# Nanobody design against the 10 kDa chaperonin from Actinomycetes

Target: MARSEITAQPTSARDGLELSFESANADGNSVANTGQQVTVVRSSASSDRLVTQVTGGVVRGLALNDPDVTVPAGSTVVLGPWPTIYNQDDGTVHLDYDDETSLEVAVIEVG

Starting nanobody (both chains numbered sequentially): EVQLVESGGGLVQPGGSLRLSCAASGRTLSIGMVGWFRQAPGQEREFVALIIIVFNATDYSDSAKGRFTISRDNAKNTVYLQMNSLKPEDTGVYFCAATDNLYGGYDYWGQGTQVTVSS

Computed backbone of the complex, before any changes:
Amino acid sequence: MARSEITAQPTSARDGLELSFESANADGNSVANTGQQVTVVRSSASSDRLVTQVTGGVVRGLALNDPDVTVPAGSTVVLGPWPTIYNQDDGTVHLDYDDETSLEVAVIEVG
Amino acid sequence: EVQLVESGGGLVQPGGSLRLSCAASGRTLSIGMVGWFRQAPGQEREFVALIIIVFNATDYSDSAKGRFTISRDNAKNTVYLQMNSLKPEDTGVYFCAATDNLYGGYDYWGQGTQVTVSS
């Protein structure tokens, strides 16, 4: 049981970026998060999916809520950027899925 | 409100090329996403390509990869789909769709342009 790490793809306004997707992992994904990244989720599913950013952070003594984003059936959505306050102790953000099937994920470094 | 008008469809032989245009009027789509979809009669609409405008980031369906290229002309508020090496299975009505935000589905749809690939 292990999360799969996604490596962010750099982009610039001049060169553009053709996104390279990988399948969402059943045990979730992780991304080393600089605060300058966005996550693109592409769905080929026939029903909506839920993507959760699992926080490990505590702010002012309070645990952060895990934000959820709905990915509508057959749609592509962009998540983030995630402030680094959302990082797990190892500097990554974690993504969990209610159903990873038919989801694909790519990460863009925008800074 | 944004209006989208597709053009550039037509009849072409297998192996041929077409360039589709999606002209947007109303607001400029500077931070949004524009996608191309296609639908054959009796089939579900399927994704072909998209561009995330603010990041200049593109994505393609497996059937489009290597053959189709999505691009935009900032000066004309227009997105293009260059289609090369066309096959009969590419036949259908091609729609462009757009959204101003990155968290939802597409808010605006064009009327479609017919592409027919046959001998």
């Amino acid at each position: 049981m292990a999360r799969s790490e996604i490596t962010a793809q750099p982009t610039s306004a001049r060169d553009g970026l053709e996104l390279s997707f990988e399948s969402a992992n059943a045990d979730g994904n992780s991304v080393a998060n600089t605060g300058q990244q966005v996550t693109v989720v592409r769905s080929s599913a026939s029903s909506d999916r839920l993507v959760t950013q699992v926080t490990g952070g505590v702010v002012r003594g309070l645990a952060l809520n895990d934000p959820d984003v709905t990915v509508p059936a057959g749609s592509t959505v962009v998540l983030g950027p995630w402030p680094t306050i959302y990082n797990q102790d190892d500097g990554t953000v974690h993504l969990d899925y209610d159903d990873e099937t038919s989801l694909e994920v790519a990460v863009i470094e925008v800074g | 409100e944004v209006q989208l008008v597709e053009s550039g469809g037509g009849l072409v032989q297998p192996g041929g090329s077409l360039r589709l245009s999606c002209a947007a009027s109303g607001r400029t789509l500077s931070i949004g996403m524009v996608g191309w979809f296609r639908q054959a009669p009796g089939q579900e609409r399927e994704f072909v390509a998209l561009i995330i405008i603010v990041f200049n980031a593109t994505d393609y369906s497996d059937s489009a990869k290597g053959r189709f290229t999505i691009s935009r002309d900032n000066a004309k508020n227009t997105v293009y789909l260059q289609m090369n090496s066309l096959k009969p299975e590419d036949t259908g009505v091609y729609f462009c769709a757009a959204t101003d935000n990155l968290y939802g589905g597409y808010d605006y749809w064009g009327q479609g342009t017919q592409v027919t690939v046959s001998s």

All structures and changes in binding here were computed, not measured.

## Trial 1: D59E

D59, in the binder's CDR2, lay against the target's F21 and R42 and formed a salt bridge with R42. With this swap engineered in, the target was predicted to find the binder a far looser partner than the starting design, which remained the template.

The variant could not be placed reliably. Glutamate keeps the charge but adds a methylene, so the salt bridge probably depended on reach as well as charge.

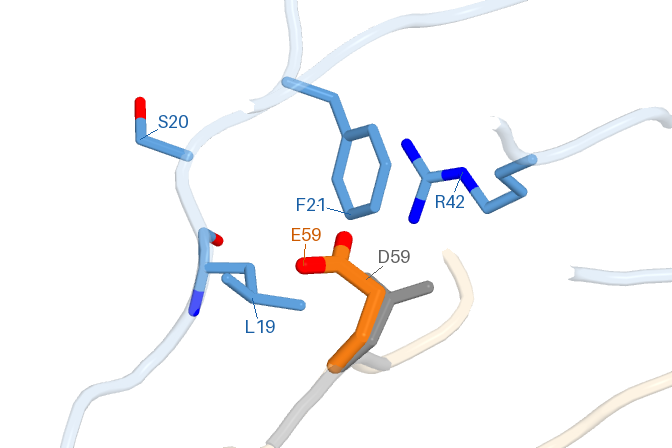
D59E overlaid on the earlier pose, with the old side chain gray, the new one orange and target L19, F21 and R42 blue. In every panel, a dashed line is a polar contact in that particular model; the text goes by what most predictions agree on, which may be fewer bonds.

## Trial 2: L102A and Y103V

Both CDR3 residues rested on V78, in a target strand. L102 also paired with V78 through a backbone hydrogen bond, while Y103 hydrogen-bonded to the target backbone at G80. Following these swaps, the binder was expected to bind much less tightly, and neither was kept.

No dependable complex emerged. Shrinking both side chains may have left V78 poorly covered, though their effects could not be separated.

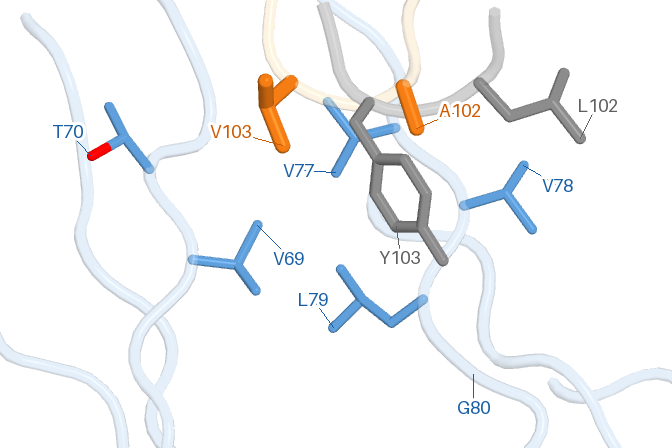
L102A and Y103V overlaid on the earlier pose, near target V77, V78 and G80.

## Trial 3: I52H and G105R

I52 in CDR2 sat against the target's V40, and G105 in CDR3 grazed the target's P72 and S75. Once both swaps were made, predicted binding became far looser, so the template stood.

The binding mode was uncertain. A polar ring beside a valine could have been responsible, as could a long, charged side chain where there had been none.

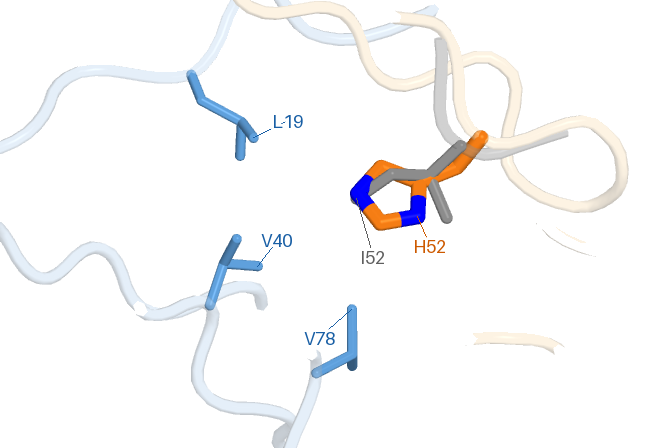
I52H overlaid on the earlier pose, beside target L19, V40 and V78.

## Trial 4: I52V

This swap removed one carbon from the binder side chain touching the target's V40. The modeled complex suggested that it loosened binding greatly, and isoleucine stayed.

The variant had no well-defined position on the target. Valine is also nonpolar and branched, so this spot probably needed isoleucine's particular length and shape.

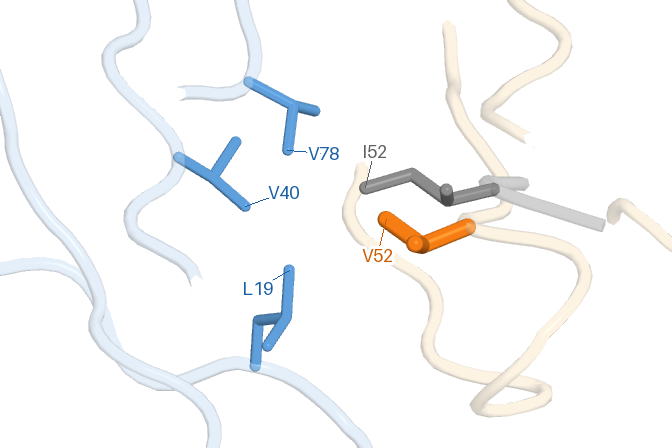
I52V beside target L19, V40 and V78.

## Trial 5: F55M, T58I and L102V

In CDR2, F55 covered the target's V38, I108 and V110, and the backbone of T58 hydrogen-bonded to the target's backbone at L17 and L19. L102 in CDR3 held the target's V78. With all three swaps in place, the target was predicted to be engaged far worse than by the template, and the set was dropped.

No trustworthy pose was found. Isoleucine could in principle have kept the backbone bonds, but three contact sites had changed together, and no single swap could be blamed.

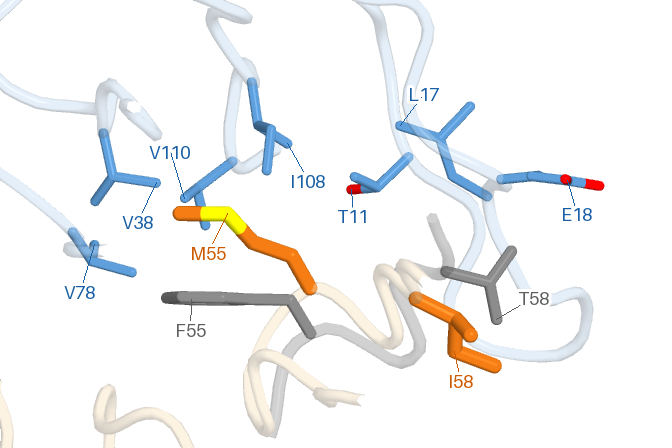
F55M and T58I with target L17, E18, V38, I108 and V110.

## Trial 6: G104P

G104 in CDR3 only brushed the target's T76. With proline engineered in, the binder became a much looser partner in the prediction, and the template was unchanged.

Its placement was unresolved. Proline restricts the backbone and has no amide hydrogen, so it may have distorted the loop that presented L102 to the target.

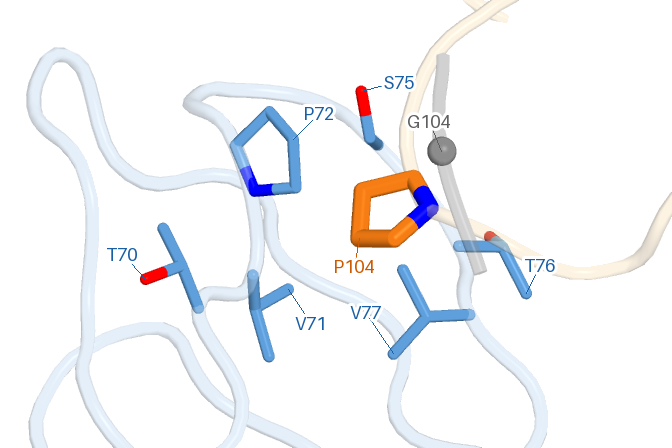
G104P overlaid on the earlier pose, near target P72, S75, T76 and V77.

## Trial 7: D59Y

Here an aromatic ring replaced the binder aspartate that contacted the target's F21 and R42. Following the swap, the binder was predicted to hold the target far less tightly, so D59 was retained.

The calculation did not settle on a complex. Tyrosine cannot form the salt bridge and needs more room. Together with D59E, this suggested that the site preferred a short acid.

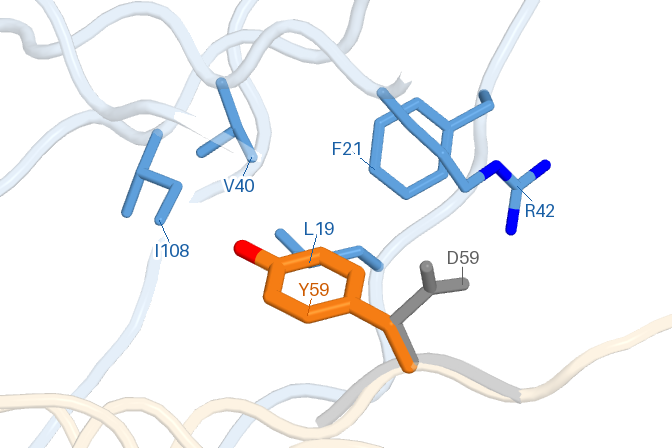
D59Y overlaid on the earlier pose, near target L19, F21, V40 and R42.

## Trial 8: F55L

The ring of the binder's F55 lay on the nonpolar patch formed by target V38, I108 and V110. Once leucine took its place, the binder was predicted to bind about as before, and the template kept F55.

L55 made only light contact with those residues and with the target's T11. A smaller nonpolar side chain apparently sufficed in this template, although the thinner contacts did not explain why it cost so little.

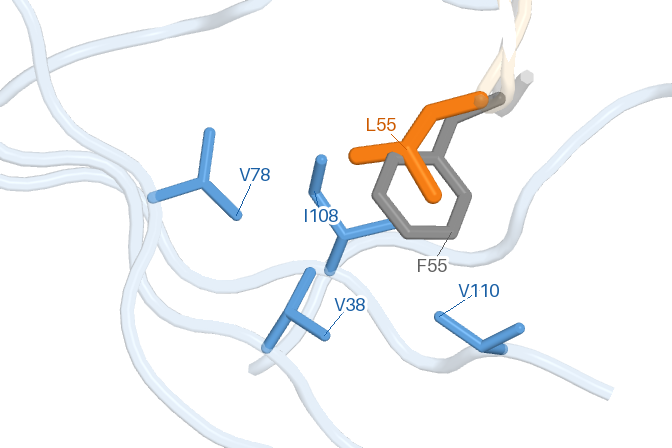
F55L beside target V38, V78, I108 and V110.

## Trial 9: Y103F

The binder's Y103 leaned on the target's V78 and hydrogen-bonded to the backbone of target G80. The modeling suggested that removing its hydroxyl loosened binding sharply, and the swap was discarded.

The variant could not be positioned with confidence. With a ring at this position, the hydroxyl may have been needed to anchor it or to keep it compatible with polar surroundings.

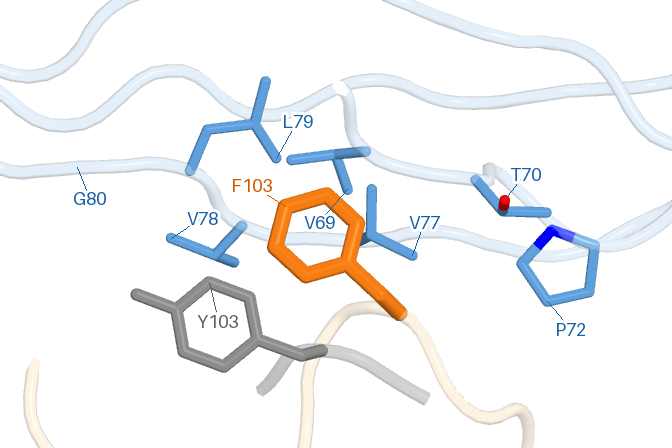
Y103F overlaid on the earlier pose, near target V69, V78 and G80.

## Trial 10: Y103R and G104L

These CDR3 swaps replaced the tyrosine that contacted target V78 and G80 and the glycine that skimmed target T76. With both in place, the target was predicted to be engaged far better, and this variant became the template.

R103 lightly touched the target's V69, T70, V77 and V78, while L104 grazed P72 and V77. The binder's Y106 now rested on target S75 and hydrogen-bonded to it through its own backbone. The loop may have settled more favorably along the target, making the G80 bond dispensable. Neither swap was tried alone, so the gain belonged to the pair.

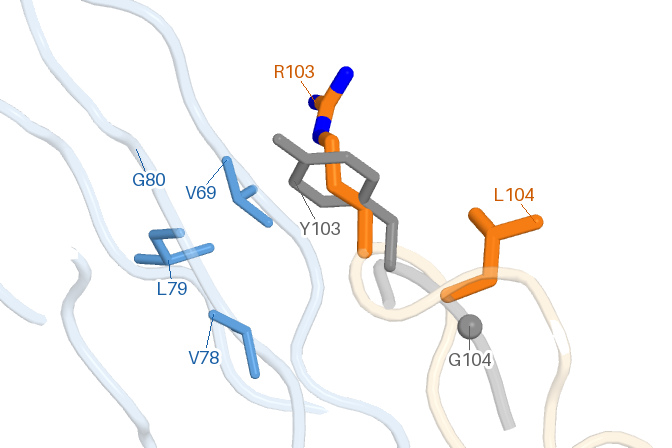
Y103R and G104L with target V69, V78, L79 and G80.

## Trial 11: F55Y

This swap added a hydroxyl to the CDR2 ring covering target V38, I108 and V110. With tyrosine engineered in, the target was expected to find the binder a tighter partner, and Y55 entered the template.

Y55 kept those contacts and gained a hydrogen bond to T11, in a target loop. That bond came from the binder's backbone, so the hydroxyl may have helped indirectly, by changing how the residue was seated.

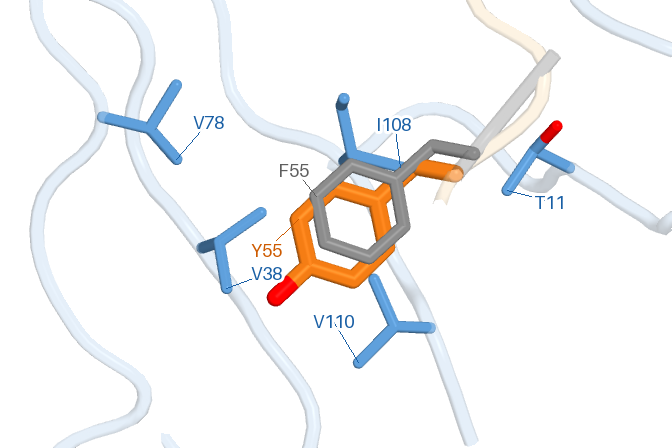
F55Y beside target T11, V38, I108 and V110.

## Trial 12: L102I and L104K

The binder's L102 met target V78 with both backbone and side chain, while L104 lightly touched target P72 and V77. Following these swaps, predicted binding was much weaker, and both leucines stayed.

No reliable arrangement was obtained. Isoleucine branches closer to the backbone and might have disturbed the pairing with V78, while lysine brought charge near nonpolar residues. Either could have contributed.

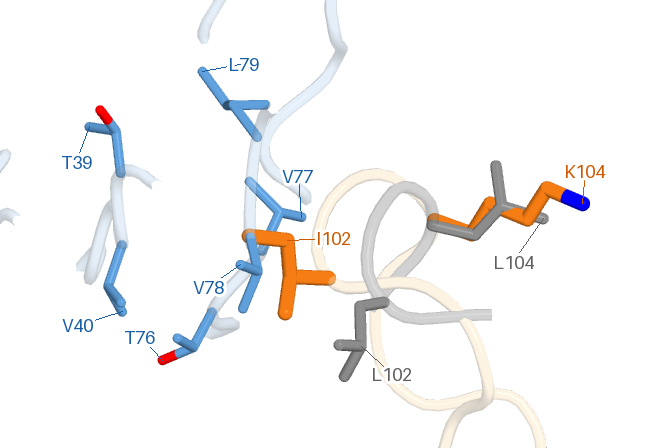
L102I and L104K overlaid on the earlier pose, near target T76, V77 and V78.

## Trial 13: I52L, L102P and G105E

The binder's I52 contacted target V40, L102 paired with target V78, and G105 skimmed target S75, T76 and V77. Once the three swaps were introduced, the binder was computed to bind far more loosely, and none was carried forward.

The pose was indeterminate. Proline cannot donate a backbone hydrogen bond, which made L102P a plausible cause, but the reshaped side chain at 52 and the new acid at 105 could also have mattered.

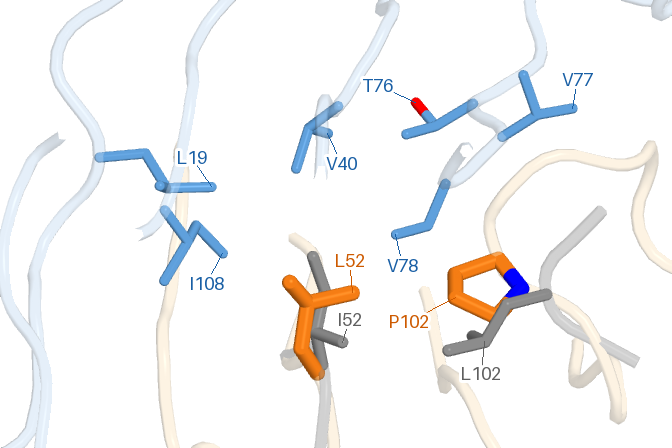
L102P and I52L overlaid on the earlier pose, near target V40, T76, V77 and V78.

## Trial 14: M33K and G105E

M33 in CDR1 lay against the target's T76, and G105 in CDR3 sat close to the same stretch, S75 to V77. The modeling suggested that the pair greatly loosened binding, leaving the template as it was.

The variant found no convincing placement. Both swaps put charge beside an uncharged stretch of the target, where shedding water may have been costly. Their separate effects were unknown.

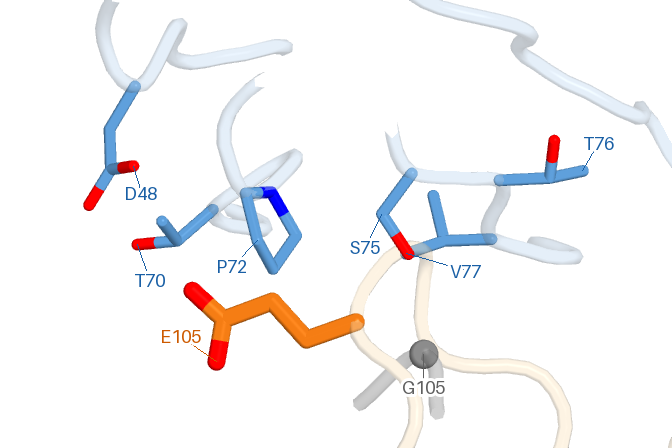
G105E overlaid on the earlier pose, near target P72, S75, T76 and V77.

## Trial 15: Y55L

The binder's Y55 covered target V38, I108 and V110 and made a backbone hydrogen bond to target T11. With leucine in place, the target was predicted to be engaged far worse than by the template, so tyrosine remained.

Of those contacts, L55 kept only V110. Leucine had roughly matched phenylalanine in trial 8, but here it replaced the more favorable tyrosine, in a binder with a different CDR3. The cost of losing the ring therefore seemed to depend on context.

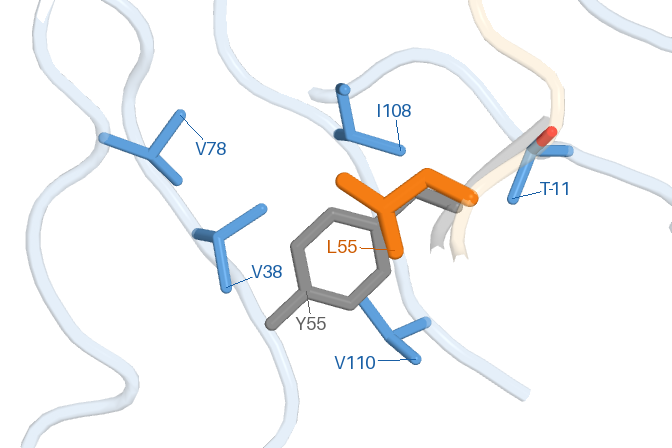
Y55L beside target T11, V38, I108 and V110.

## Trial 16: L102F

This swap enlarged the CDR3 residue that rested on target V78 and paired with its backbone. With phenylalanine engineered in, the binder was predicted to be a far looser partner, and L102 was kept.

F102 preserved both the hydrogen bond and the side-chain contact, so the contacts did not explain the loss. The rigid ring may simply have fitted less well.

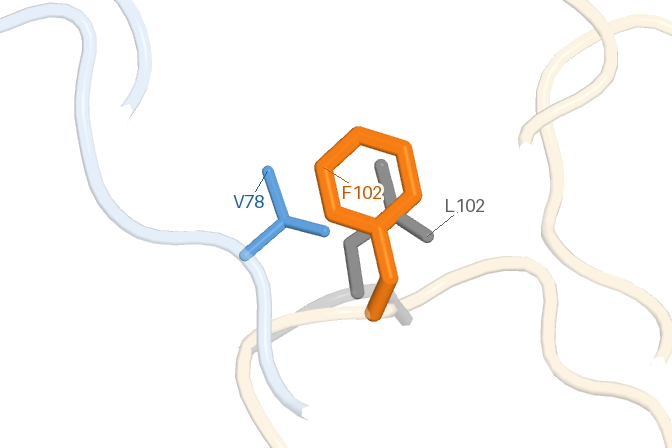
L102F beside target V78.

## Trial 17: N56G

N56 in CDR2 reached into a target loop. Its side chain hydrogen-bonded to the backbone of S12 and A13, it lay against G16, and its own backbone paired with L17. Following the swap, the binder was expected to bind much less tightly, and the template did not change.

No credible pose remained. Glycine removed the side-chain amide and added flexibility, probably weakening the hold on this loop in both ways.

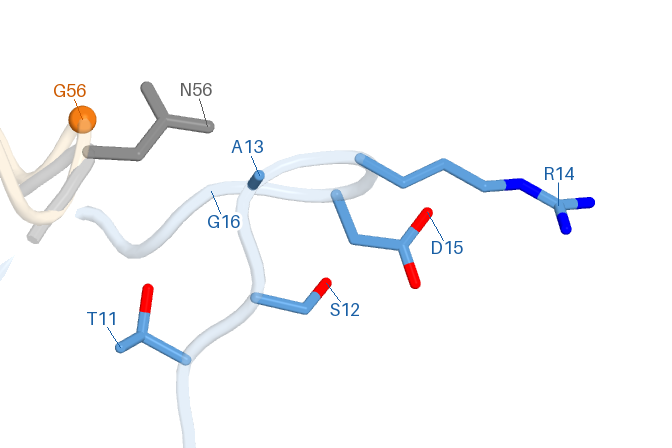
N56G overlaid on the earlier pose, near target S12, A13 and G16.

## Trial 18: T28S, I31N and D100L

T28 and I31 in CDR1 and D100 in CDR3 had no persistent contact with the target. Once all three were swapped, the binder was predicted to bind more tightly, and the variant became the template.

The new residues also lacked steady contacts. Elsewhere, the backbone of the binder's N56 gained a hydrogen bond to target T11, while Y55 lost its contact with target I108. An indirect shift in the binding loops was plausible, but no single swap could be credited.

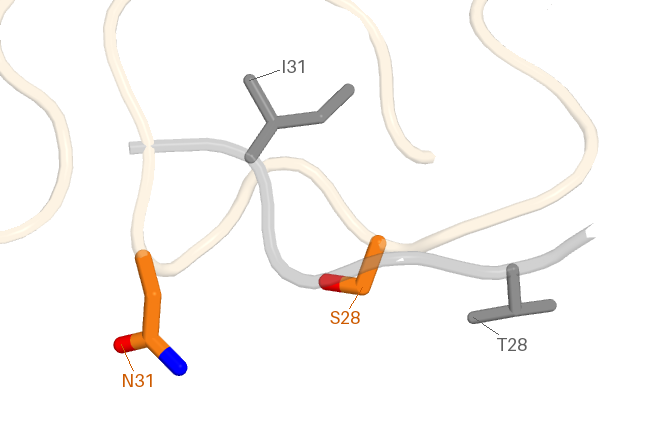
T28S and I31N with the old binder overlaid on the new pose, and no target residue close enough to draw.

## Trial 19: Y55G

The binder's Y55 now lay on target V38 and V110, still with its backbone bond to target T11. The modeling suggested that glycine loosened binding severely, and the swap was not kept.

The variant could not be located reliably on the target. Removing the side chain probably uncovered the nonpolar patch and made CDR2 more mobile.

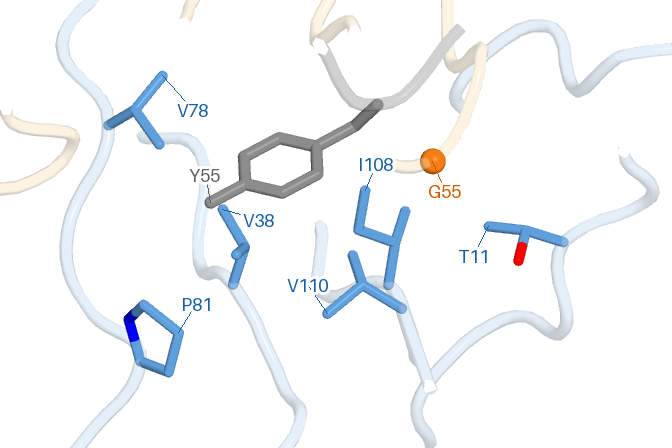
Y55G beside target T11, V38, I108 and V110.

## The final design

The best design overall came from trial 18 and carried T28S, I31N, F55Y, D100L, Y103R and G104L. It was predicted to bind far better than the starting nanobody, with a confidently modeled interface.

Final sequence: EVQLVESGGGLVQPGGSLRLSCAASGRSLSNGMVGWFRQAPGQEREFVALIIIVYNATDYSDSAKGRFTISRDNAKNTVYLQMNSLKPEDTGVYFCAATLNLRLGYDYWGQGTQVTVSS

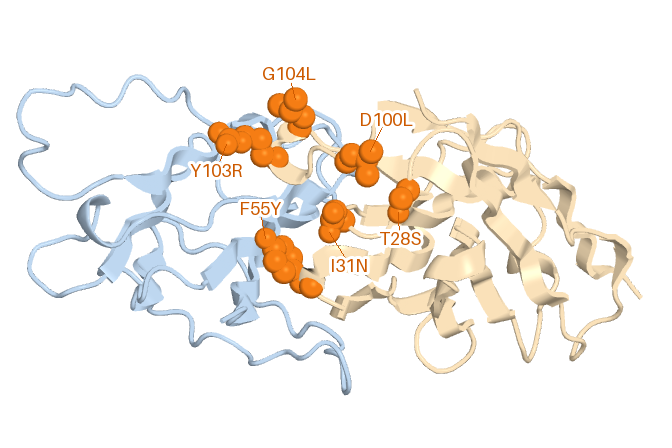
The final complex, with the target pale blue, the binder pale orange and side chains that differ from the start shown as orange spheres.

## What this target wants from a binder

The predictions favored an interface carried mainly by CDR2. The binder's N56 and T58 paired with the target backbone at L17 and L19, and N56 also hydrogen-bonded to T11, S12 and A13. Alongside them, binder A57 touched target L19 and framework Y60 touched target E18. The models favored keeping the amide at 56 and a short acid at 59, facing target R42 and F21. Glycine at 56 and glutamate or tyrosine at 59 were strongly disfavored.

Nonpolar contacts appeared sensitive to shape. The predictions favored isoleucine over valine at binder position 52, against target V40 and V78, while L50 rested on target T76. Tyrosine did best at 55, over target V38 and V110. Leucine there was tolerated only in the starting design, and glycine fared very poorly.

In CDR3, the predictions favored leucine at 102, with its backbone paired to target V78. Every variant that replaced it did far worse, though only phenylalanine was tried alone. R103 with L104 gave the largest predicted gain and was best treated as a pair, whereas phenylalanine at 103 and proline at 104 were changes to avoid. Charged residues at 33 and 105 and lysine at 104 appeared only in unfavorable combinations, so the evidence against them was weaker. Away from the contacts, the predictions also favored S28, N31 and L100 as a group.